The target is the Staphylococcus protein VraC.

Target sequence: MERYLKDGHEVREVIFNDKEVDIYNQLFGDELTNTVPPLMCAKLWPEFTLFQEFTENEILLKETEVTQIQPLSVNEYYLAHMYIVGCKKVRQYMKYIVKLEINKNKYKCISITQTFLECI

Starting nanobody sequence, numbered sequentially like the target: EVQLVESGGGVVQPGGSLRLSCAASGFTGSFDTMYWYRQAAGIERELIASIGLGGNAYYVDSVKGRFTISRDNSENTMYLQMNSLRAEDTGLYYCAAMVWDLFGVLKKYWGQGTLVTVSS

The two are predicted to dock like this:
Amino acid sequence: MERYLKDGHEVREVIFNDKEVDIYNQLFGDELTNTVPPLMCAKLWPEFTLFQEFTENEILLKETEVTQIQPLSVNEYYLAHMYIVGCKKVRQYMKYIVKLEINKNKYKCISITQTFLECI
Amino acid sequence: EVQLVESGGGVVQPGGSLRLSCAASGFTGSFDTMYWYRQAAGIERELIASIGLGGNAYYVDSVKGRFTISRDNSENTMYLQMNSLRAEDTGLYYCAAMVWDLFGVLKKYWGQGTLVTVSS
Repeated sequence: MERYLKDGHEVREVIFNDKEVDIYNQLFGDELTNTVPPLMCAKLWPEFTLFQEFTENEILLKETEVTQIQPLSVNEYYLAHMYIVGCKKVRQYMKYIVKLEINKNKYKCISITQTFLECI
Repeated sequence: EVQLVESGGGVVQPGGSLRLSCAASGFTGSFDTMYWYRQAAGIERELIASIGLGGNAYYVDSVKGRFTISRDNSENTMYLQMNSLRAEDTGLYYCAAMVWDLFGVLKKYWGQGTLVTVSS
């Protein structure tokens, strides 16, 4: 039986409305803005069907790397690309390295790479 | 503790409509992403729709235009309006939700399912 260890790619059109961004900023005590906080993009992971392949058990976020090239504006459509960069068993865990790229047209705006551990 | 309970399933004729609800108990915050899954007999459970905290909805192609997902964060309730139902929509419909806790652990909760039967 083949495991779900293969790299994958999923693309979704996304929008961050000003109400969603306002709620996020209020939770962290930040001022309201018309730009999307870079780390808020990580809330997109659960919306990807590819991400759900490794959420049967609890997962723990271990590492985050964020690069912002261009700010994201509220109420604008972007393309969100999810890539599974790596997947391997480490002792009693599955380790997933996933990358999220948020693009406008062909320009990269934000890149997030996160490492998750799933207890198996 | 945290429980998700679906309701609104039943028997309906092709072309008919149903409205499913998913109510959460034992949880005082808001989920990051909520989901509807469907499982037909002999098939693995499949995602059909999701909705983020700010209302960013996603649908698989087979239900796009016929189903509408929505959520009421103040009551921790999610809905699925199903119109123009077809025989292939028959199955067990599950609610699910995900939220990140303060320690970076992704918590996932499942409902028990509500049966939808589309037949004459």

Nothing here was measured in a lab: the structures are predictions, and each outcome is computed from the modelled interface.

The first variant, T33Y/G54Q, edits two loops of the nanobody. Thr33 in CDR1 rests against the target's Pro46, and the backbone of Gly54 in CDR2 hydrogen-bonds to the target's Asn17. The pair is predicted to be severely damaging. No reliable complex emerges; either larger side chain could be crowding the interface. The starting sequence remains the working design.

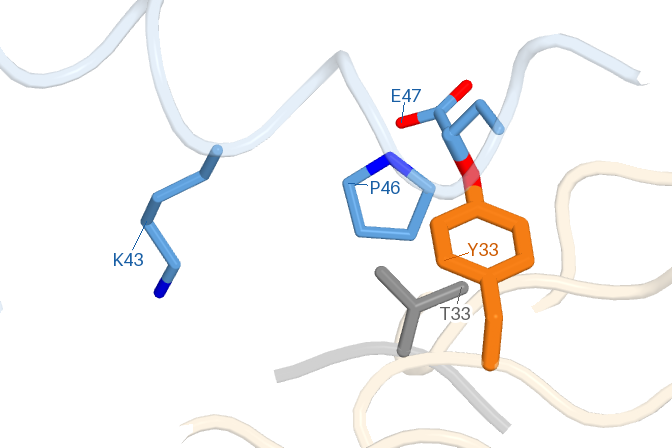
T33Y, with the old side chain in gray, the new one in orange, and the target's Lys43, Pro46 and Glu47 in blue. Each close-up shows one of several predicted models, with close polar atoms joined by dashes; the description keeps to bonds found in a majority of the models.

W100V shrinks the CDR3 tryptophan that lies against the target's Ile59 and Phe116. The edit is predicted to be tolerated, with no clear gain, and is not kept. Val100 touches the target's Pro46 and bonds through its backbone to Lys43. CDR3 loses its backbone bonds to the target's Ile59 and Leu61 and its salt bridge to Glu58. New contacts may compensate, including binder Leu102 with target Phe28 and binder Lys108 with target Gln52.

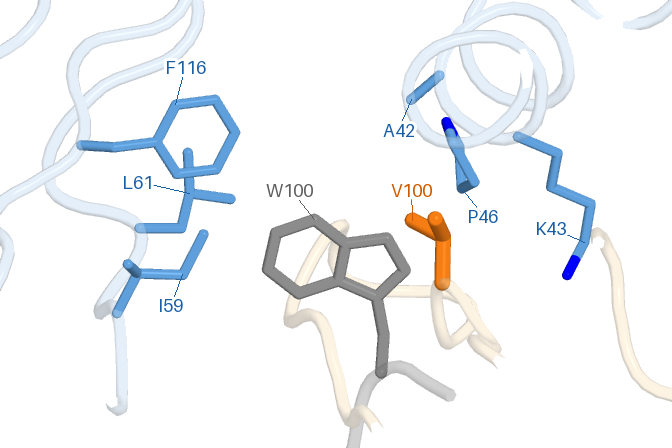
W100V among the target's Ala42, Lys43, Pro46, Ile59, Leu61 and Phe116.

M98W replaces a CDR3 methionine in contact with the target's Pro46 and Thr55. The variant ranks far lower than the working design and cannot be placed with confidence. A rigid indole ring probably needs more room than this spot offers.

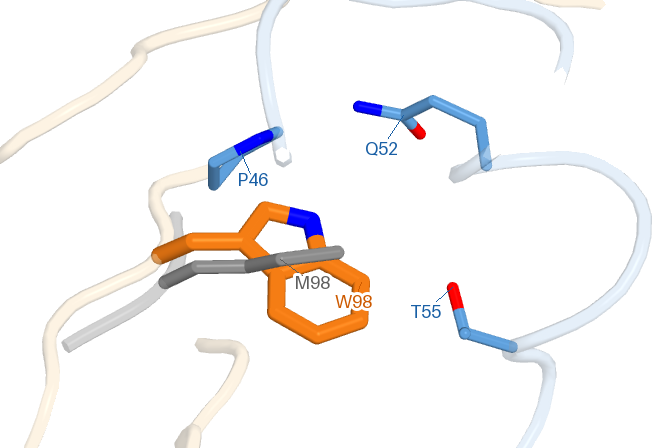
M98W beside the target's Pro46, Gln52 and Thr55.

N56S shortens a CDR2 asparagine that hydrogen-bonds to the target's Glu47. The calculation strongly disfavors it. There is no dependable structure to inspect, but serine may be too short to make the contacts available to an amide.

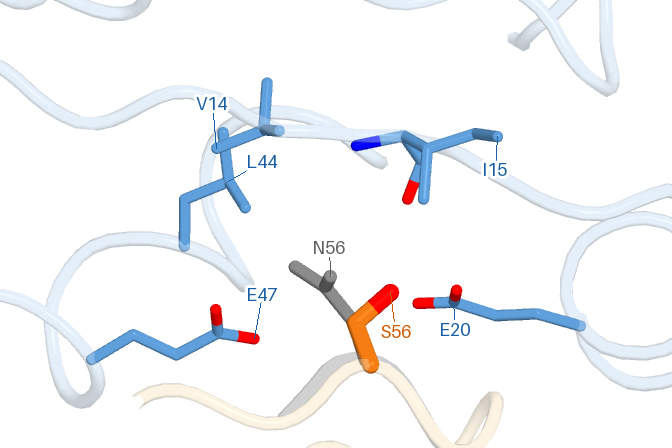
N56S laid onto the working design's pose, near the target's Val14, Ile15, Glu20, Leu44 and Glu47.

W100G removes the CDR3 side chain that covers the target's Ile59 and Phe116. This variant is predicted to bind far worse, and its position on the target is uncertain. Since valine is tolerated, the site seems to need some hydrophobic bulk, or a backbone less flexible than glycine's.

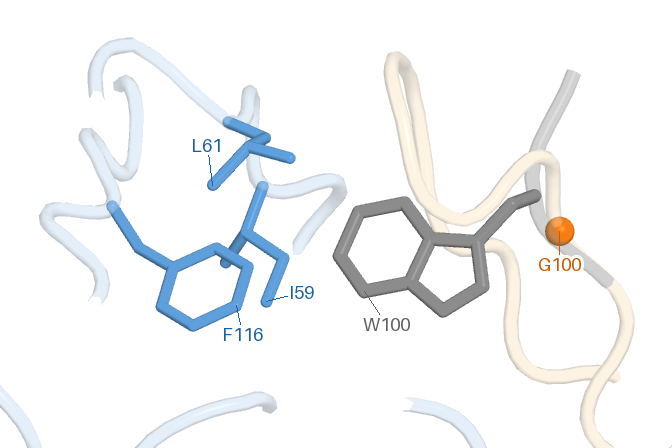
W100G with the target's Ile59, Leu61 and Phe116.

Y35M alters a CDR1 tyrosine that hydrogen-bonds to the backbone of the target's Pro46 and leans on Gln52. The result is inferior by the score, with no trustworthy binding geometry. Methionine has neither the hydroxyl nor the flat ring, and either loss could matter.

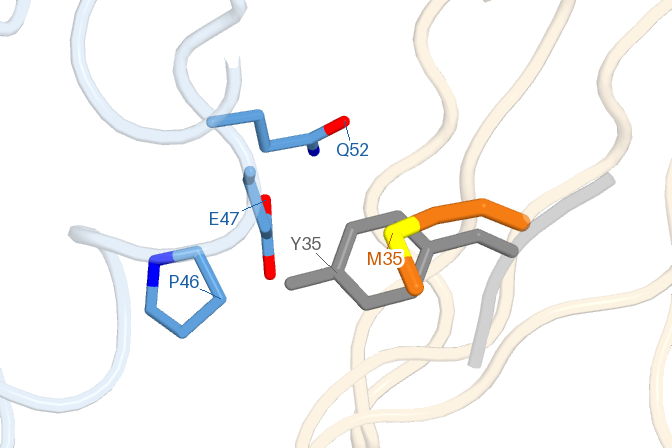
Y35M next to the target's Pro46, Glu47 and Gln52.

G54K puts lysine at the CDR2 position whose backbone bonds to the target's Asn17. It ranks far lower, and no convincing complex forms in the model. A long, positively charged side chain may be hard to accommodate so close to the target.

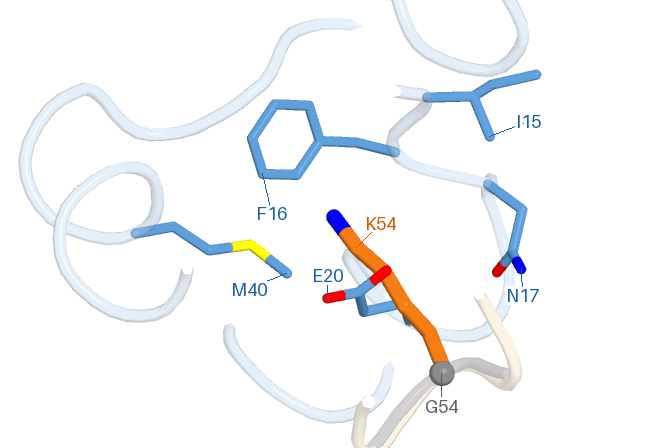
G54K superimposed on the working design's pose, with the target's Ile15, Phe16, Asn17, Glu20 and Met40.

N56H/L106K changes both the CDR2 partner of the target's Glu47 and a CDR3 leucine that nestles against the target's Phe51, Thr55 and Ile59, pairing backbones with the last. The combination is heavily disfavored and leaves the binding mode unresolved. Burying a charge in a largely hydrophobic patch is a plausible cause, though the histidine could also be responsible.

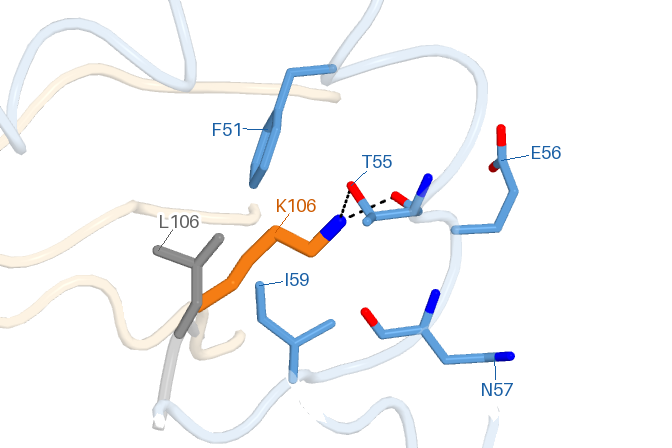
L106K among the target's Phe51, Thr55, Glu56, Asn57 and Ile59.

T33A trims the CDR1 threonine that touches the target's Pro46. It ranks about level with the working design and is not adopted. Alanine still reaches the proline, which suggests that the threonine hydroxyl contributes little.

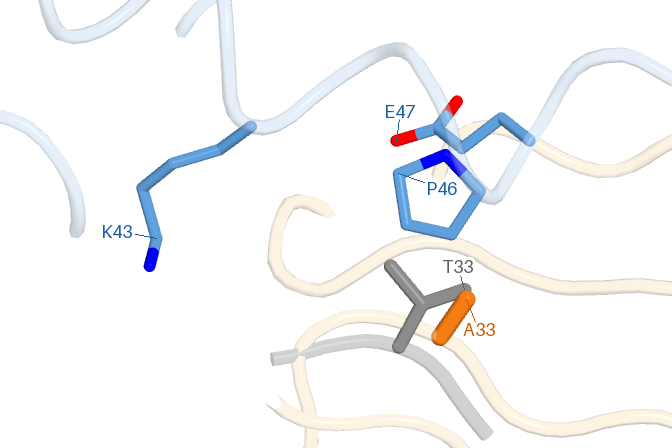
T33A beside the target's Lys43, Pro46 and Glu47.

T33V/A57T edits the same threonine, on the target's Pro46, along with a CDR2 alanine that has no consistent target contact. The variant is predicted to bind better and becomes the working design. Val33 touches the target's Glu47 as well as Pro46, and the backbone of Thr57 hydrogen-bonds to the target's Arg12. A nonpolar side chain may suit the proline ring, and threonine may steady CDR2, but neither edit can be credited separately.

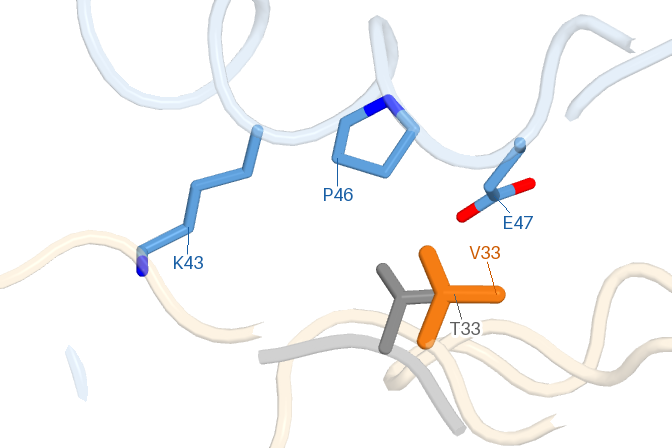
T33V with the target's Lys43, Pro46 and Glu47.

G54N adds a short amide to the CDR2 position whose backbone bonds to the target's Asn17. It is far superior by the score and is carried forward. Asn54 keeps that bond, adds a hydrogen bond to the backbone of Asn17 and lies against the target's Phe16, while binder Leu106 loses touch with target Phe51. Asparagine seems to have a length and polarity that fit where lysine does not, although lysine was tried before T33V/A57T was in place.

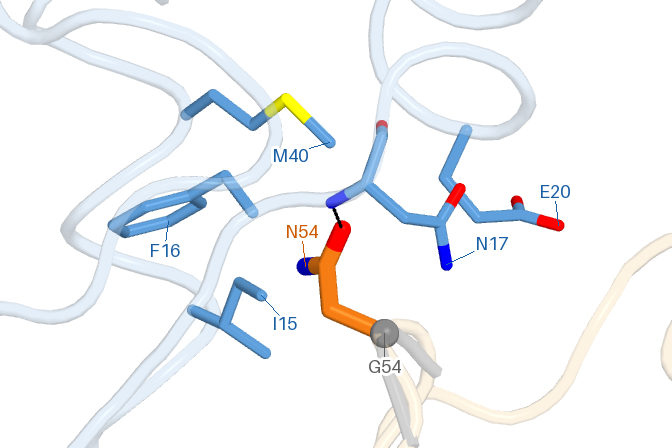
G54N near the target's Ile15, Phe16, Asn17, Glu20 and Met40.

M98A cuts back the CDR3 methionine that meets the target's Pro46 and Thr55. The edit is predicted to be advantageous and joins the working design. Ala98 only grazes the proline, which the binder's Trp100 now contacts, and binder Asn56 gives up its bond to target Glu47. Taken with M98W, this suggests that a small residue here lets its neighbors settle against the target.

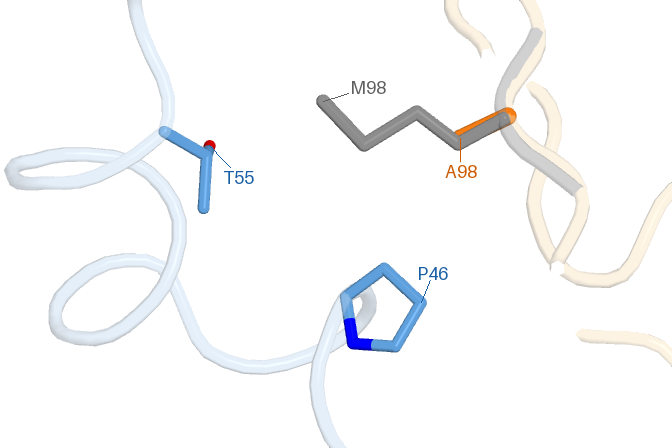
M98A beside the target's Pro46 and Thr55.

Y58F removes the hydroxyl from a CDR2 tyrosine that now sits against the target's Thr49. The calculation is essentially indifferent, so tyrosine stays. Phenylalanine makes the same contact, implying that the ring is sufficient for it.

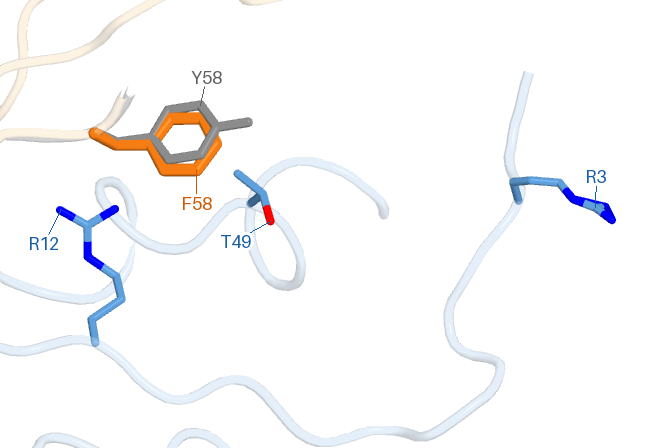
Y58F with the target's Arg3, Arg12 and Thr49.

N56R replaces the CDR2 asparagine, which at this stage touches the target's Val14 and bonds to the backbone of Ile15. The variant is predicted to bind much worse. Arginine keeps the Ile15 bond and forms salt bridges with the target's Glu20 and Glu47, but its neighbors shift. Binder Leu53 leaves Glu20, and binder Asn54, though it gains a bond to that glutamate, loses its contact with target Phe16 and the bond from its own backbone to Asn17. The new charge pairs apparently cannot make up for the disturbed fit of the loop.

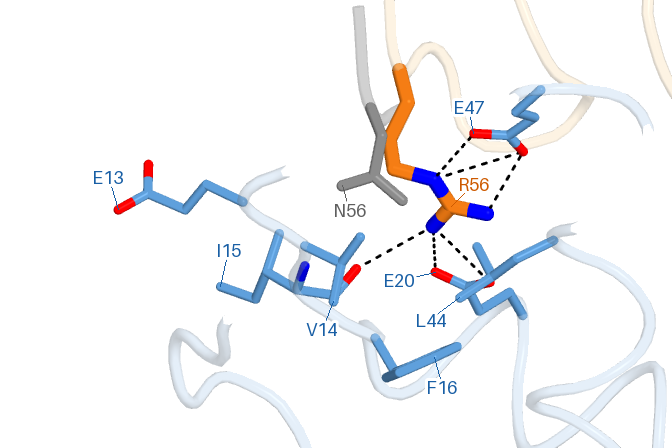
N56R among the target's Glu13, Val14, Ile15, Phe16, Glu20, Leu44 and Glu47.

Y35W/W100Q changes the CDR1 tyrosine that engages the target's Pro46 and Gln52, and the CDR3 tryptophan now surrounded by the target's Trp45, Pro46, Phe51, Ile59 and Phe116. It ranks far lower, without a credible docked arrangement. Glutamine is probably too polar for that hydrophobic patch, and tryptophan at 35 lacks the tyrosine hydroxyl, but their effects cannot be separated.

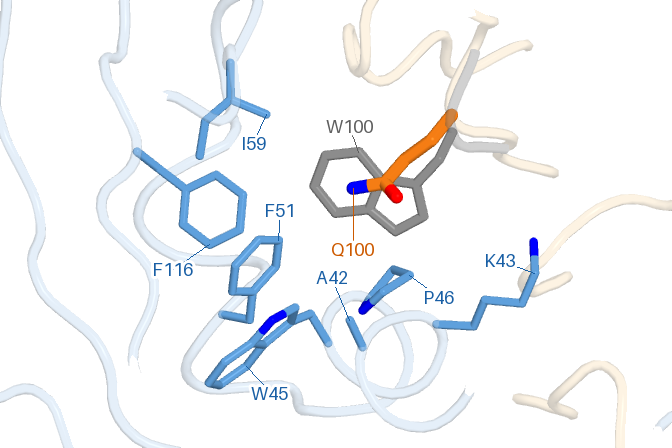
W100Q laid onto the working design's pose, with the target's Ala42, Lys43, Trp45, Pro46, Phe51, Ile59 and Phe116.

L53K/K108Q edits a CDR2 leucine resting on the target's Glu20 and a CDR3 lysine that hydrogen-bonds to the side chain and backbone of the target's Thr55. The pair is predicted to be highly damaging. The complex is too uncertain to reveal why, but placing a lysine near a glutamate evidently does not guarantee a gain.

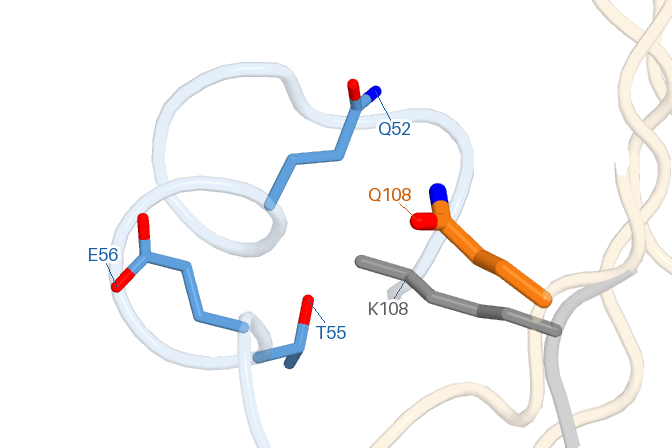
K108Q overlaid on the working design's pose, near the target's Gln52, Thr55 and Glu56.

N56D/G104A alters the CDR2 asparagine beside the target's Val14 and Ile15, and a CDR3 glycine that pairs backbones with the target's Leu61. The variant is far inferior by the score, and its contacts cannot be read reliably. Aspartate may be repelled by the target's Glu20 and Glu47, or the added methyl at 104 may strain the backbone pairing.

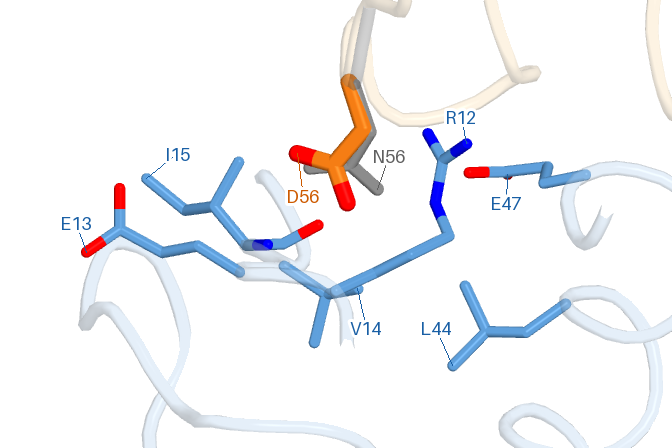
N56D placed on the working design's pose, with the target's Arg12, Glu13, Val14, Ile15, Leu44 and Glu47.

D32N neutralizes the CDR1 aspartate that forms a salt bridge with the target's Lys43. It is disfavored by the calculation and is not kept. Asn32 merely brushes the target's Lys43 and Glu47, and binder Lys108 loses its bonds to target Thr55. The binder's Tyr35, Asn56 and Trp100 gain contacts with the target's Gln52, Glu47 and Lys43 respectively. Because the side chain's shape hardly changes, the lost charge is the likely cause.

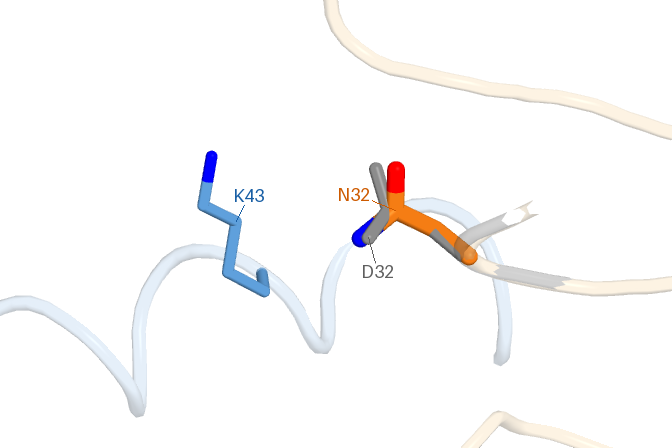
D32N beside the target's Lys43.

The best design overall carries T33V/G54N/A57T/M98A. It ranks far higher than the starting nanobody, and its interface is predicted with confidence.

Final sequence: EVQLVESGGGVVQPGGSLRLSCAASGFTGSFDVMYWYRQAAGIERELIASIGLNGNTYYVDSVKGRFTISRDNSENTMYLQMNSLRAEDTGLYYCAAAVWDLFGVLKKYWGQGTLVTVSS

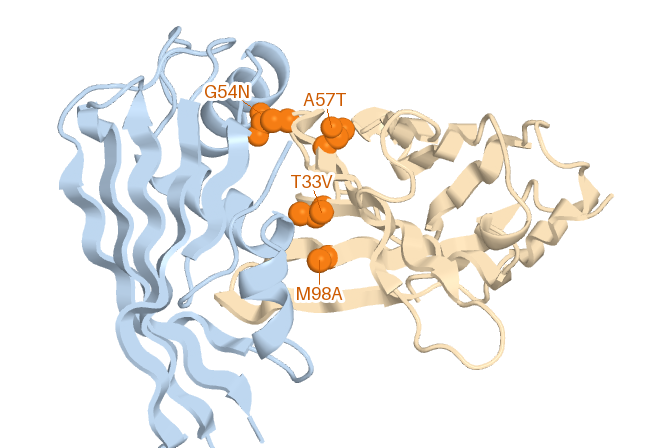
The whole final complex, with the target in pale blue, the binder in pale orange and the side chains that differ from the start as orange spheres.

The predictions favor a binder that covers VraC's hydrophobic patch around Pro46, Phe51, Ile59 and Phe116 with nonpolar side chains, here Trp100 and Leu106, helped by a small residue at 98 and a compact one at 33. Around that core, binder Tyr35 and framework Tyr37 hydrogen-bond to the target's Pro46 backbone and Gln52, and binder Gly104 and Leu106 pair with the backbone of the target's Leu61 and Ile59. A negative charge at binder position 32 is preferred opposite the target's Lys43, while binder Lys107 and Lys108 engage the target's Glu58 and Thr55. In CDR2, short neutral amides at 54 and 56 best fit the target's stretch from Val14 to Asn17, and either tyrosine or phenylalanine serves at 58.

The calculations argue against long, positively charged side chains at binder positions 54 and 56, serine at 56, tryptophan at 98, glycine at 100, methionine at 35 and loss of the charge at 32. They appear to reward a close fit of the loops more than extra salt bridges that disturb it.